The target is a sigma-70 family RNA polymerase sigma factor from Faecalibacterium, possibly just one domain of it. Proteins of this family direct RNA polymerase to promoters.

Target sequence: MKQTNERLCALAQKGDAAALDSLIDNNKSFIGKVANDLFRSMNLAQSGLNLDTDDLKQAGNLGLWKAVTKFDAARGMKFLTYAAPAIRNAMMDMVRDAFTAFEQRMVTEDKDGICYQRVSLDDVLPGEE

Starting design, a helical minibinder of 63 residues: MASEKEMMRIRYLIFEIFRKGGGNPELYEKVQELTEDVFRRAKENPDDVEEIIAELESIAEKL

Structure prediction before any mutation:
């Protein structure tokens, strides 16, 4: 019989590493679905943003772990309902950082914000603009 | 054909919709339905690119 997320979370909060591993396992389908949906919806494989689904899943696991540290079962909320925003936000933060890194490379050469086309090393030479 | 600039614009709009939507499952499903063909249609039919961008901008603006 599968232990509930709430029981596993309580054990993990007390330092039970096996319970934390089981909690990640119980929710890996949700984390995988969110990561795969983000990855596919933004066509990240062909974007040049240098992300893969494993990066997003690892961010989601960190978000889950952060939710474990803060969850209070006495409030009556289901764990995944509580944790889902933290999981999504961790992935979204990673995607935002990837856009920021991509845009900063572009911004060295173009300050007006619309153009993402100027991704040439030839354009970064200071005297040639 | 859609330019790399237009494809990146589409990606950024999808990101903004997901960011502003805060994990709303109905919005997420709506975006998933819209985006299932978006990159294929943008590549295959450049006349659709402006419509796709406008629709995504409208969704993002309402959030």
């Amino acid at each position: 019989m599968k232990q509930t997320n709430e029981r596993l979370c309580a054990l993990a909060q007390k330092g039970d590493a096996a319970a934390l591993d089981s909690l990640i396992d119980n929710n890996k389908s949700f984390i995988g679905k969110v990561a795969n949906d983000l990855f596919r919806s933004m066509n990240l494989a062909q974007s040049g943003l240098n992300l893969d689904t494993d990066d997003l899943k690892q961010a989601g696991n960190l978000g889950l772990w952060k939710a474990v540290t803060k969850f209070d079962a006495a409030r009556g909320m289901k764990f995944l309902t509580y944790a889902a925003p933290a999981i999504r936000n961790a992935m979204m933060d990673m995607v935002r950082d990837a856009f920021t890194a991509f845009e900063q490379r572009m911004v060295t050469e173009d300050k007006d914000g619309i153009c993402y086309q100027r991704v040439s090393l030839d354009d970064v030479l200071p005297g040639e603009e | 054909m859609a330019s790399e600039k237009e494809m990146m614009r589409i990606r950024y709009l999808i990101f903004e919709i997901f960011r502003k939507g805060g994990g709303n499952p109905e919005l997420y499903e709506k975006v998933q339905e819209l985006t299932e063909d978006v990159f294929r249609r943008a590549k295959e039919n450049p006349d659709d690119v402006e419509e796709i961008i406008a629709e995504l901008e409208s969704i993002a603006e309402k959030l």

The site is mostly helical. Target Leu38, Met42, Leu49, Met92, Val95, Phe99 and Phe102 form a hydrophobic surface, accompanied by polar residues such as Asp37, Ser41, Asn43 and Arg96. The binder meets it with its first two helices.

All structures here are computed, and the effect of each change is inferred from how favorable the predicted interface looks, with nothing measured. Each trial alters the baseline, meaning the best binder so far.

## Trial 1

Lys5→Gln changes a residue with no steady target contact, and Phe15→Trp enlarges a ring lying against target Met92, Val95, Arg96 and Phe99. The pair is predicted to be a wash and is not kept. Trp15 retains those partners, adds target Met42 and hydrogen-bonds to the Met92 backbone, suggesting room for a larger aromatic without evident benefit.

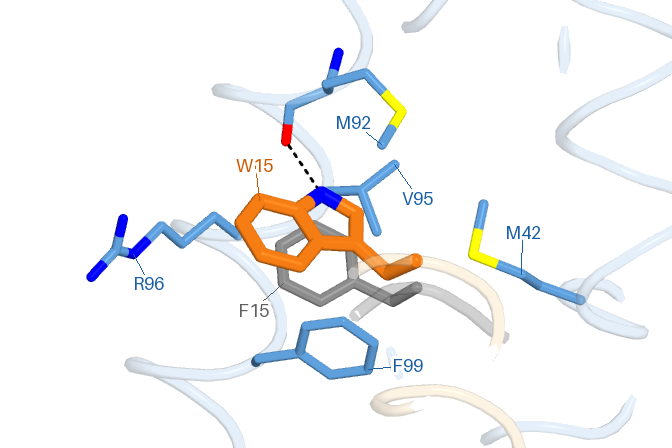
Phe15→Trp, with the old side chain gray, the new one orange, and target Met42, Met92, Val95, Arg96 and Phe99 blue. The close-ups each come from a single predicted structure, whose polar contacts are dashed; the text goes by what most predictions agree on, which may be fewer bonds.

## Trial 2

In helix 2, Thr35→Leu replaces a residue grazing target Ser41, and Phe39→Asn removes a ring resting on target Met42 and Asn43. Once they are made, the predicted interaction is severely undermined. No reliable pose emerges; crowding at 35 or lost hydrophobic cover at 39 could be responsible.

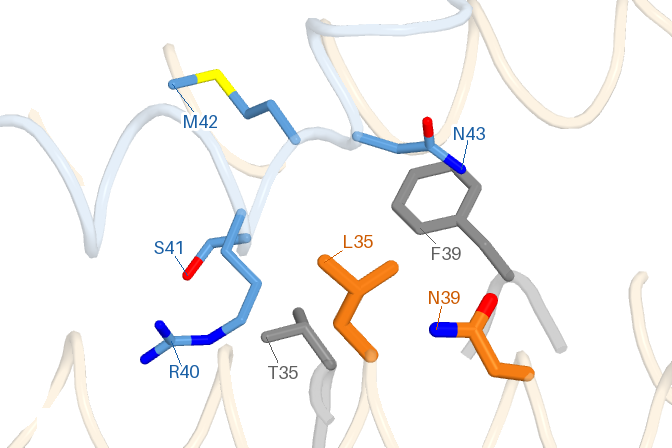
Phe39→Asn and Thr35→Leu, overlaid on the earlier pose beside target Ser41, Met42 and Asn43.

## Trial 3

This trial combines Ser3→Val, Arg11→Val, Tyr12→Thr and Arg19→Ala. Arg11 hydrogen-bonds to the backbone of target Met42 and Asn43, Tyr12 leans on target Phe99, Arg19 brushes target Met92, and Ser3 has no steady partner. Predicted binding goes down sharply, leaving the binder's placement uncertain. Valine cannot reproduce arginine's side-chain hydrogen bonds, one plausible cause among several.

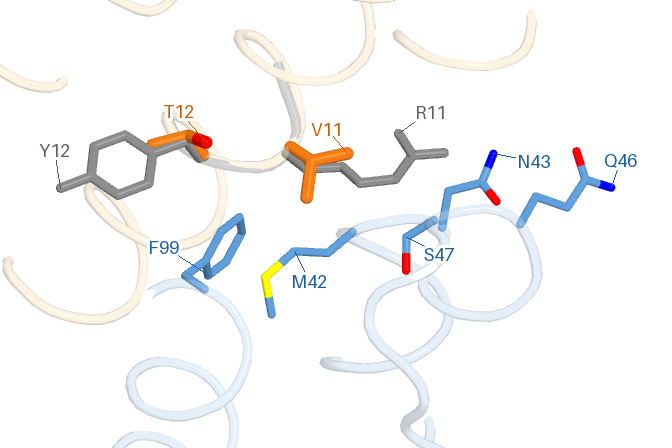
Arg11→Val and Tyr12→Thr, overlaid on the earlier pose near target Met42, Asn43 and Phe99.

## Trial 4

Ser3→Ala and Lys5→Arg alter two residues near the binder's N-terminus, neither in steady contact. Modelled engagement of the target wanes. Arg5 only skims target Gln117, and the contacts do not explain the decline.

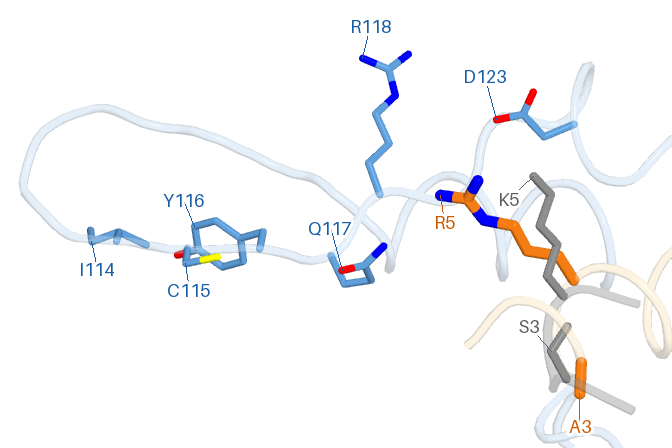
Lys5→Arg and Ser3→Ala, with target Tyr116, Gln117 and Arg118.

## Trial 5

Phe15→Asp replaces the ring facing target Met92, Val95 and Phe99, while Gln32→Met replaces an amide that touches target Asp37 and hydrogen-bonds to Ser41. The pair is likely a major setback, with no dependable complex predicted. Burying a carboxylate among hydrophobic groups should be costly, though its effect is not isolated.

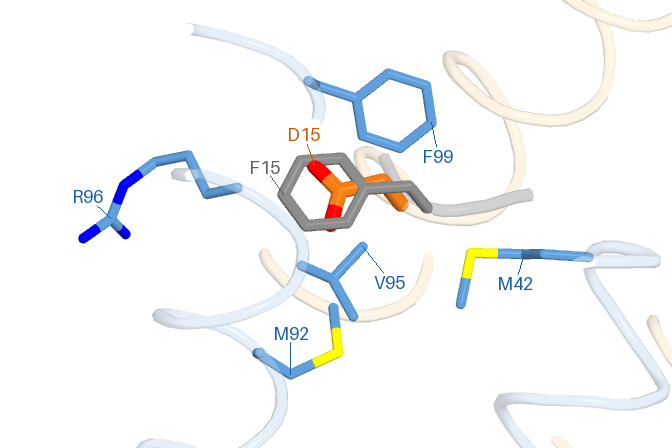
Phe15→Asp, superimposed on the earlier pose among target Met92, Val95 and Phe99.

## Trial 6

Ser3→Tyr, at a free loop position, joins Phe15→Met, Gln32→Tyr and Phe39→His, whose original residues meet the target around Met92, Ser41 and Met42 respectively. With these in place, the modelled interaction is greatly weakened and its geometry unresolved. Giving up two phenyl rings at once may sacrifice too much packing.

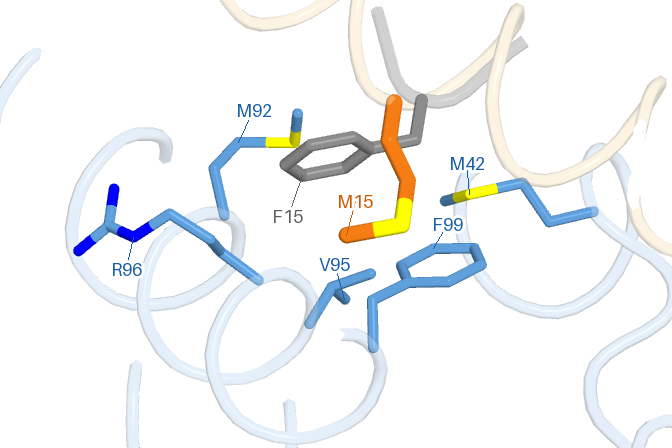
Phe15→Met, superimposed on the earlier pose among target Met92, Val95 and Phe99.

## Trial 7

Met8→Tyr and Ile14→Phe put rings on helix 1, where Met8 nestles among target Leu49, Phe99 and Phe102, and Ile14 meets target Ser41 and Met42. Expected binding drops steeply, and no trustworthy pose results. Rigid, bulky rings may not fit where the aliphatic chains do.

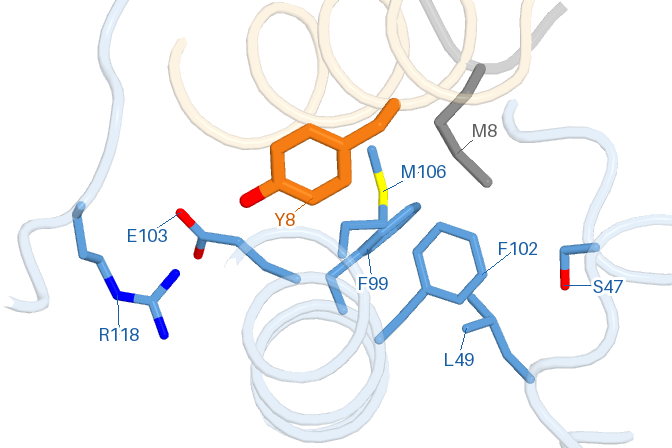
Met8→Tyr, with target Leu49, Phe99 and Phe102.

## Trial 8

The changes are Arg11→Ile, Phe15→Leu, Phe18→Leu and Phe39→Leu. Arg11 bonds to the target backbone, while the three rings together cover target Leu38, Met42, Met92 and Phe99. Predicted engagement falls away badly, with no settled arrangement. The replacements are all hydrophobic, so shape and hydrogen bonding probably matter as well as greasiness.

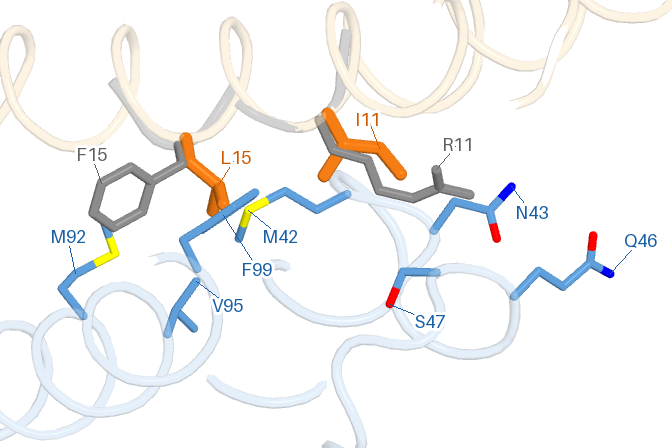
Arg11→Ile and Phe15→Leu, placed on the earlier pose near target Met42, Asn43, Met92 and Phe99.

## Trial 9

Lys5→Glu reverses a charge with no steady partner, and Phe39→Gln replaces the ring on target Met42 and Asn43. The combination is predicted to be a large setback, and the binder cannot be placed reliably. As in trials 2 and 6, a polar residue at 39 may cover methionine poorly, although the charge reversal could contribute.

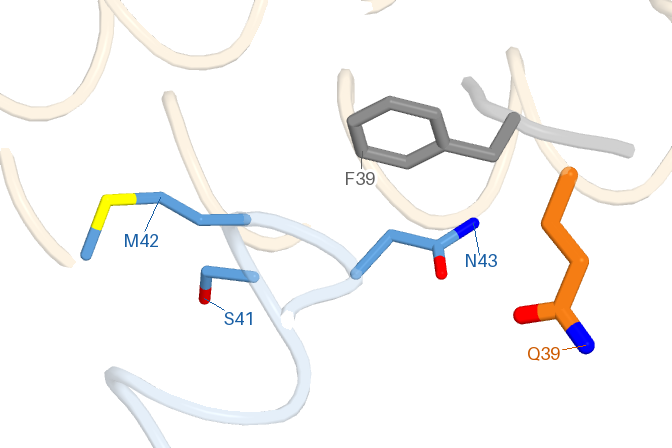
Phe39→Gln, placed on the earlier pose beside target Ser41, Met42 and Asn43.

## Trial 10

Gly22→Ala, Tyr28→Trp, Thr35→Ser and Glu61→Ala arrive together. Tyr28 hydrogen-bonds to target Asp37, Thr35 grazes target Ser41, and the other two lack steady contacts. Once they are made, the predicted interaction is strengthened, and all four enter the baseline.

Trp28 lies against target Leu38, Arg88 and Met92, the Ala22 backbone hydrogen-bonds to target Arg88, and Ser35 bonds to the backbone of target Ser41. Ala61 stays out of contact. Binder Glu36 gains a salt bridge with target Arg40, while binder Ile14 loses its packing. Broader hydrophobic cover from the indole and the new polar links plausibly help, but no single change can be credited.

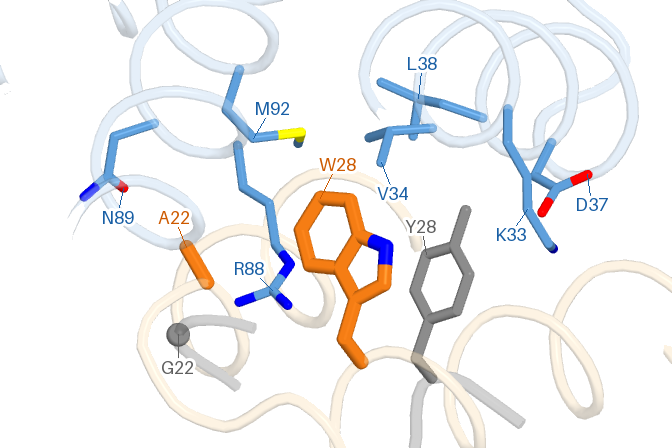
Tyr28→Trp and Gly22→Ala, with target Asp37, Leu38, Arg88 and Met92.

## Trial 11

Arg9→Lys shortens a residue that now touches target Val124 and bonds to its backbone, and Phe15→Lys replaces the ring beside target Met92 and Arg96. Computed binding plunges, with no credible pose. Lysine at 15 would bring charge into a hydrophobic patch next to an arginine, a likely penalty.

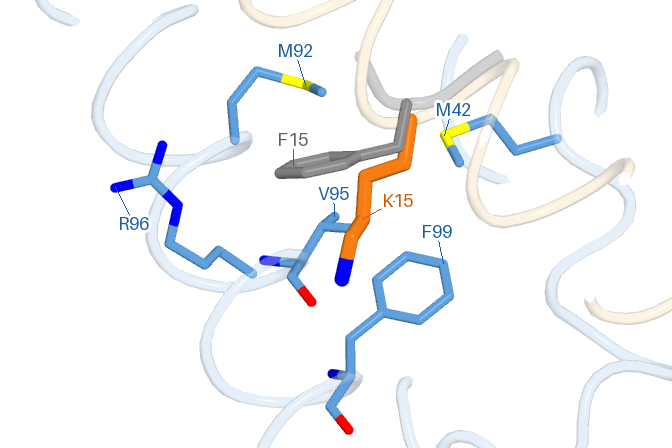
Phe15→Lys, overlaid on the earlier pose among target Met92, Arg96 and Phe99.

## Trial 12

Arg9→Glu changes the partner of target Val124, and Phe39→Leu that of target Met42 and Asn43. Modelled engagement wanes drastically, and the docking is uncertain. Glutamate cannot donate arginine's hydrogen bond and leucine offers less surface than phenylalanine, but this pair cannot show which matters.

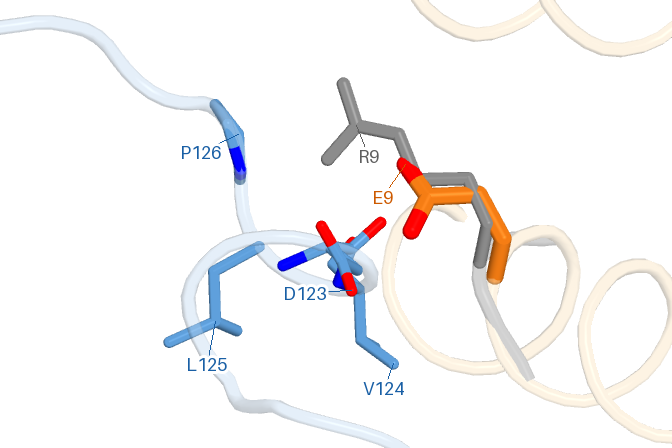
Arg9→Glu, overlaid on the earlier pose near target Asp123 and Val124.

## Trial 13

Met8→Lys and Arg9→Tyr alter neighbors that both touch target Val124, with Met8 also reaching target Leu49, Phe99 and Phe102. The pair is likely a severe setback, as the prediction finds no convincing placement. A charged amine probably suits that nonpolar cluster poorly, though Tyr9 may share the blame.

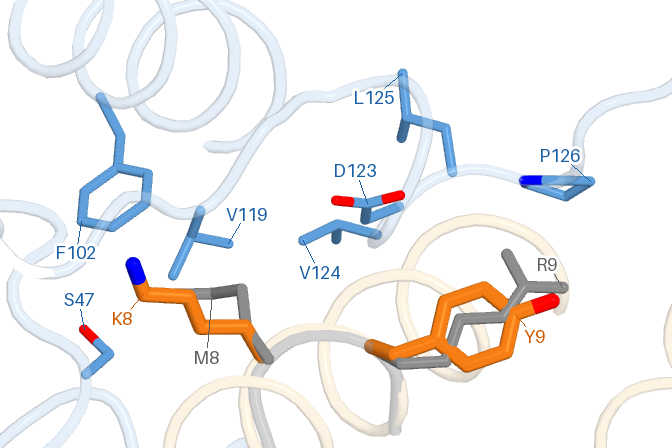
Met8→Lys and Arg9→Tyr, superimposed on the earlier pose near target Phe102 and Val124.

## Trial 14

This variant carries Arg11→Phe, Phe18→Leu, Arg19→Glu and Pro25→Ala. Arg11 bonds to the backbone of target Met42 and Asn43, Phe18 covers target Leu38, Met42 and Met92, Arg19 sits by target Met92 and Arg96, and Pro25 skims target Arg88. After these changes, the predicted interaction is heavily undermined.

Phe11 finds hydrophobic partners but makes no backbone bonds, Leu18 misses target Leu38, and Ala25 has no steady contact. Glu19 forms a salt bridge with target Arg96, which apparently cannot offset the losses.

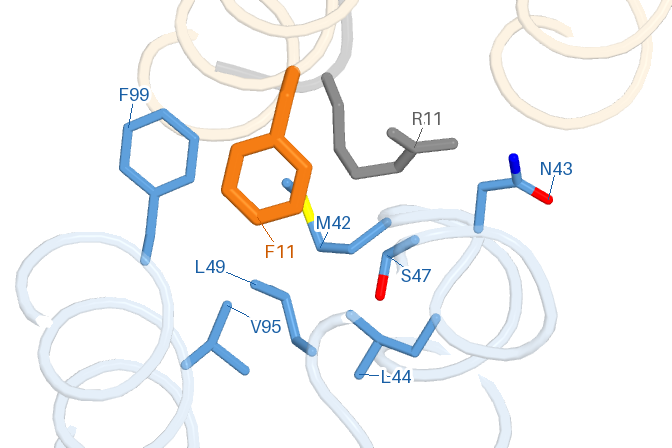
Arg11→Phe, with target Met42, Asn43, Leu49, Val95 and Phe99.

## Trial 15

Gly23→Ser alters a loop residue brushing target Pro85, and Gln32→Leu replaces a side chain that now rests on target Ser41 without a hydrogen bond. Predicted binding goes up, and both join the baseline. Ser23 remains a marginal contact, while Leu32 settles against target Asp37. Leucine may pack better or steady helix 2, though the contacts offer little explanation.

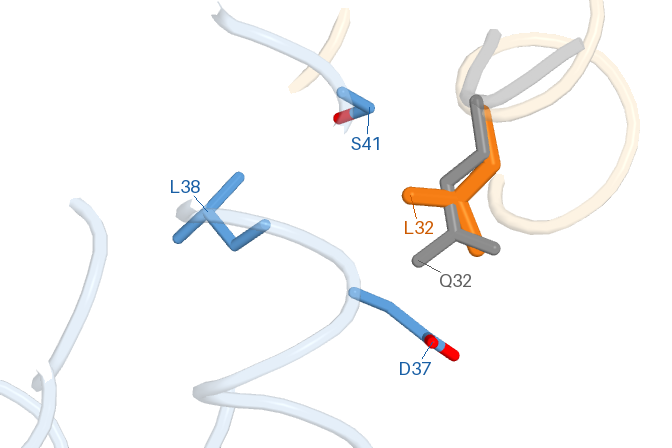
Gln32→Leu, with target Asp37, Leu38 and Ser41.

## Trial 16

Phe18→Asp replaces the ring on target Leu38, Met42 and Met92, and Leu32→Glu replaces the leucine against target Asp37. Computed engagement fades sharply. Asp18 pairs with target Arg88, but Glu32 sits near the like-charged target Asp37, the pose shifts, and binder Trp28 loses target Leu38. Repulsion and poorer hydrophobic cover probably outweigh the salt bridge.

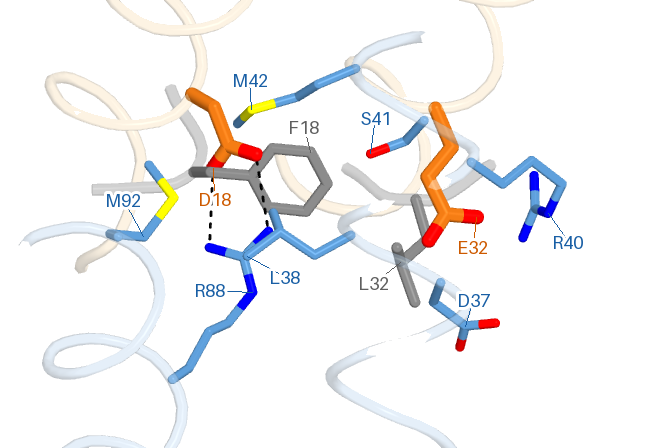
Phe18→Asp and Leu32→Glu, with target Asp37, Leu38, Arg88 and Met92.

## Trial 17

Pro25→Gly changes a helix 2 residue grazing target Arg88, and Phe39→Leu again replaces the ring on target Met42 and Asn43. The pair is predicted to be an improvement and is carried forward.

Leu39 keeps target Met42, and Gly25 stays peripheral. Binder Leu32 gains target Ser41, while binder Arg9 no longer lies against target Val124. Leucine thus seems sufficient at 39 here, pointing to Arg9→Glu or the different background as the trouble in trial 12. Neither change alone can claim the gain.

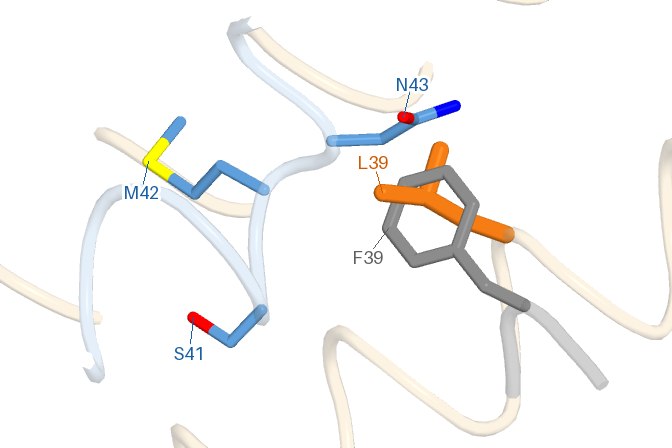
Phe39→Leu, with target Ser41, Met42 and Asn43.

## Trial 18

Phe18→Leu trims the residue spanning target Leu38, Met42 and Met92. Arg19→Glu reverses a charge that touches target Met92, pairs with Asp93 and lies near Arg96. Once both are made, the modelled interaction is weakened. Leu18 loses target Leu38, and Glu19 pairs with target Arg96 but sits near Asp93. Since one attraction and one repulsion remain, lost packing is the likelier cause.

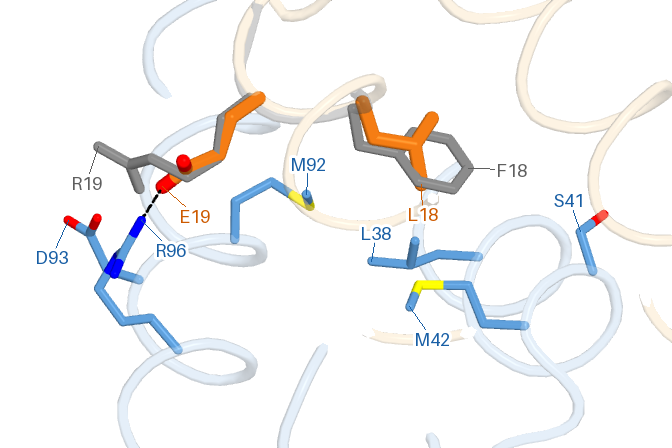
Phe18→Leu and Arg19→Glu, with target Leu38, Met92, Asp93 and Arg96.

## Trial 19

Arg9→Glu, now at a position without steady contact, accompanies Phe18→Leu at the ring covering target Leu38, Met42 and Met92. Expected binding goes down. Again Leu18 misses target Leu38, and binder Ser35 loses its bond to the backbone of target Ser41. The repetition implicates Phe18→Leu, although it is never tested alone.

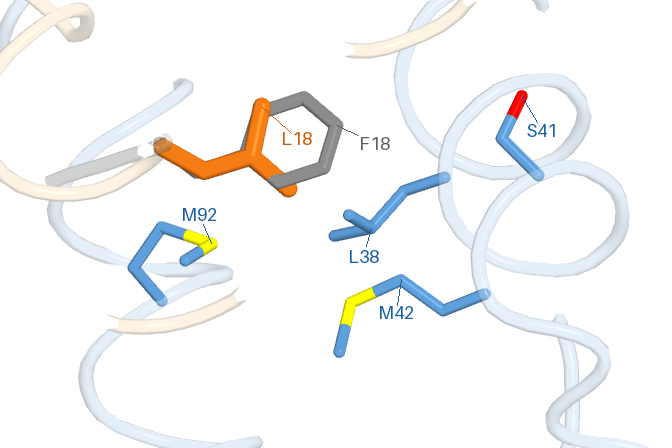
Phe18→Leu, with target Leu38, Ser41, Met42 and Met92.

## What the predictions favor

The best design is that of trial 17, predicted to engage the target far better than the start. It carries Gly22→Ala, Gly23→Ser, Pro25→Gly, Tyr28→Trp, Gln32→Leu, Thr35→Ser, Phe39→Leu and Glu61→Ala.

Final sequence: MASEKEMMRIRYLIFEIFRKGASNGELWEKVLELSEDVLRRAKENPDDVEEIIAELESIAAKL

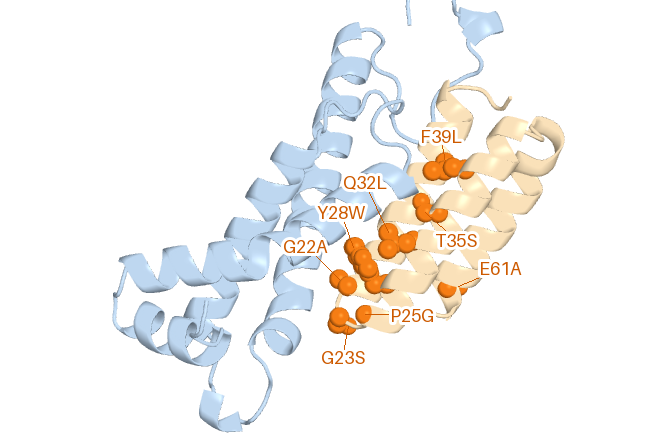
The final complex, with the target pale blue, the binder pale orange and side chains that differ from the start as orange spheres.

Every trial combines changes, so preferences at single positions remain inferences. On binder helix 1, the predictions favor flexible, nonpolar Met8 against target Leu49, Phe99 and Phe102, and Arg11 bonding to the backbone of target Met42 and Asn43. They favor an aromatic at 15, with tryptophan apparently tolerated, and Phe18, which reaches target Leu38 where leucine falls short.

On helix 2, the favored set is Trp28 across target Leu38, Arg88 and Met92, Leu32 against target Asp37 and Ser41, small Ser35 bonding to the target backbone, and a hydrophobic residue at 39 over target Met42. Binder Arg19, Glu29 and Glu36 add modelled salt bridges with target Asp93, Lys33 and Arg40 respectively.

The predictions disfavor variants with charges at 8, 15 or 18, rings at both 8 and 14, an acid at 32, or a polar residue at 39. They also disfavor giving up the hydrogen bonds of Arg11 for nonpolar contact, or the packing of Phe18 for a new salt bridge.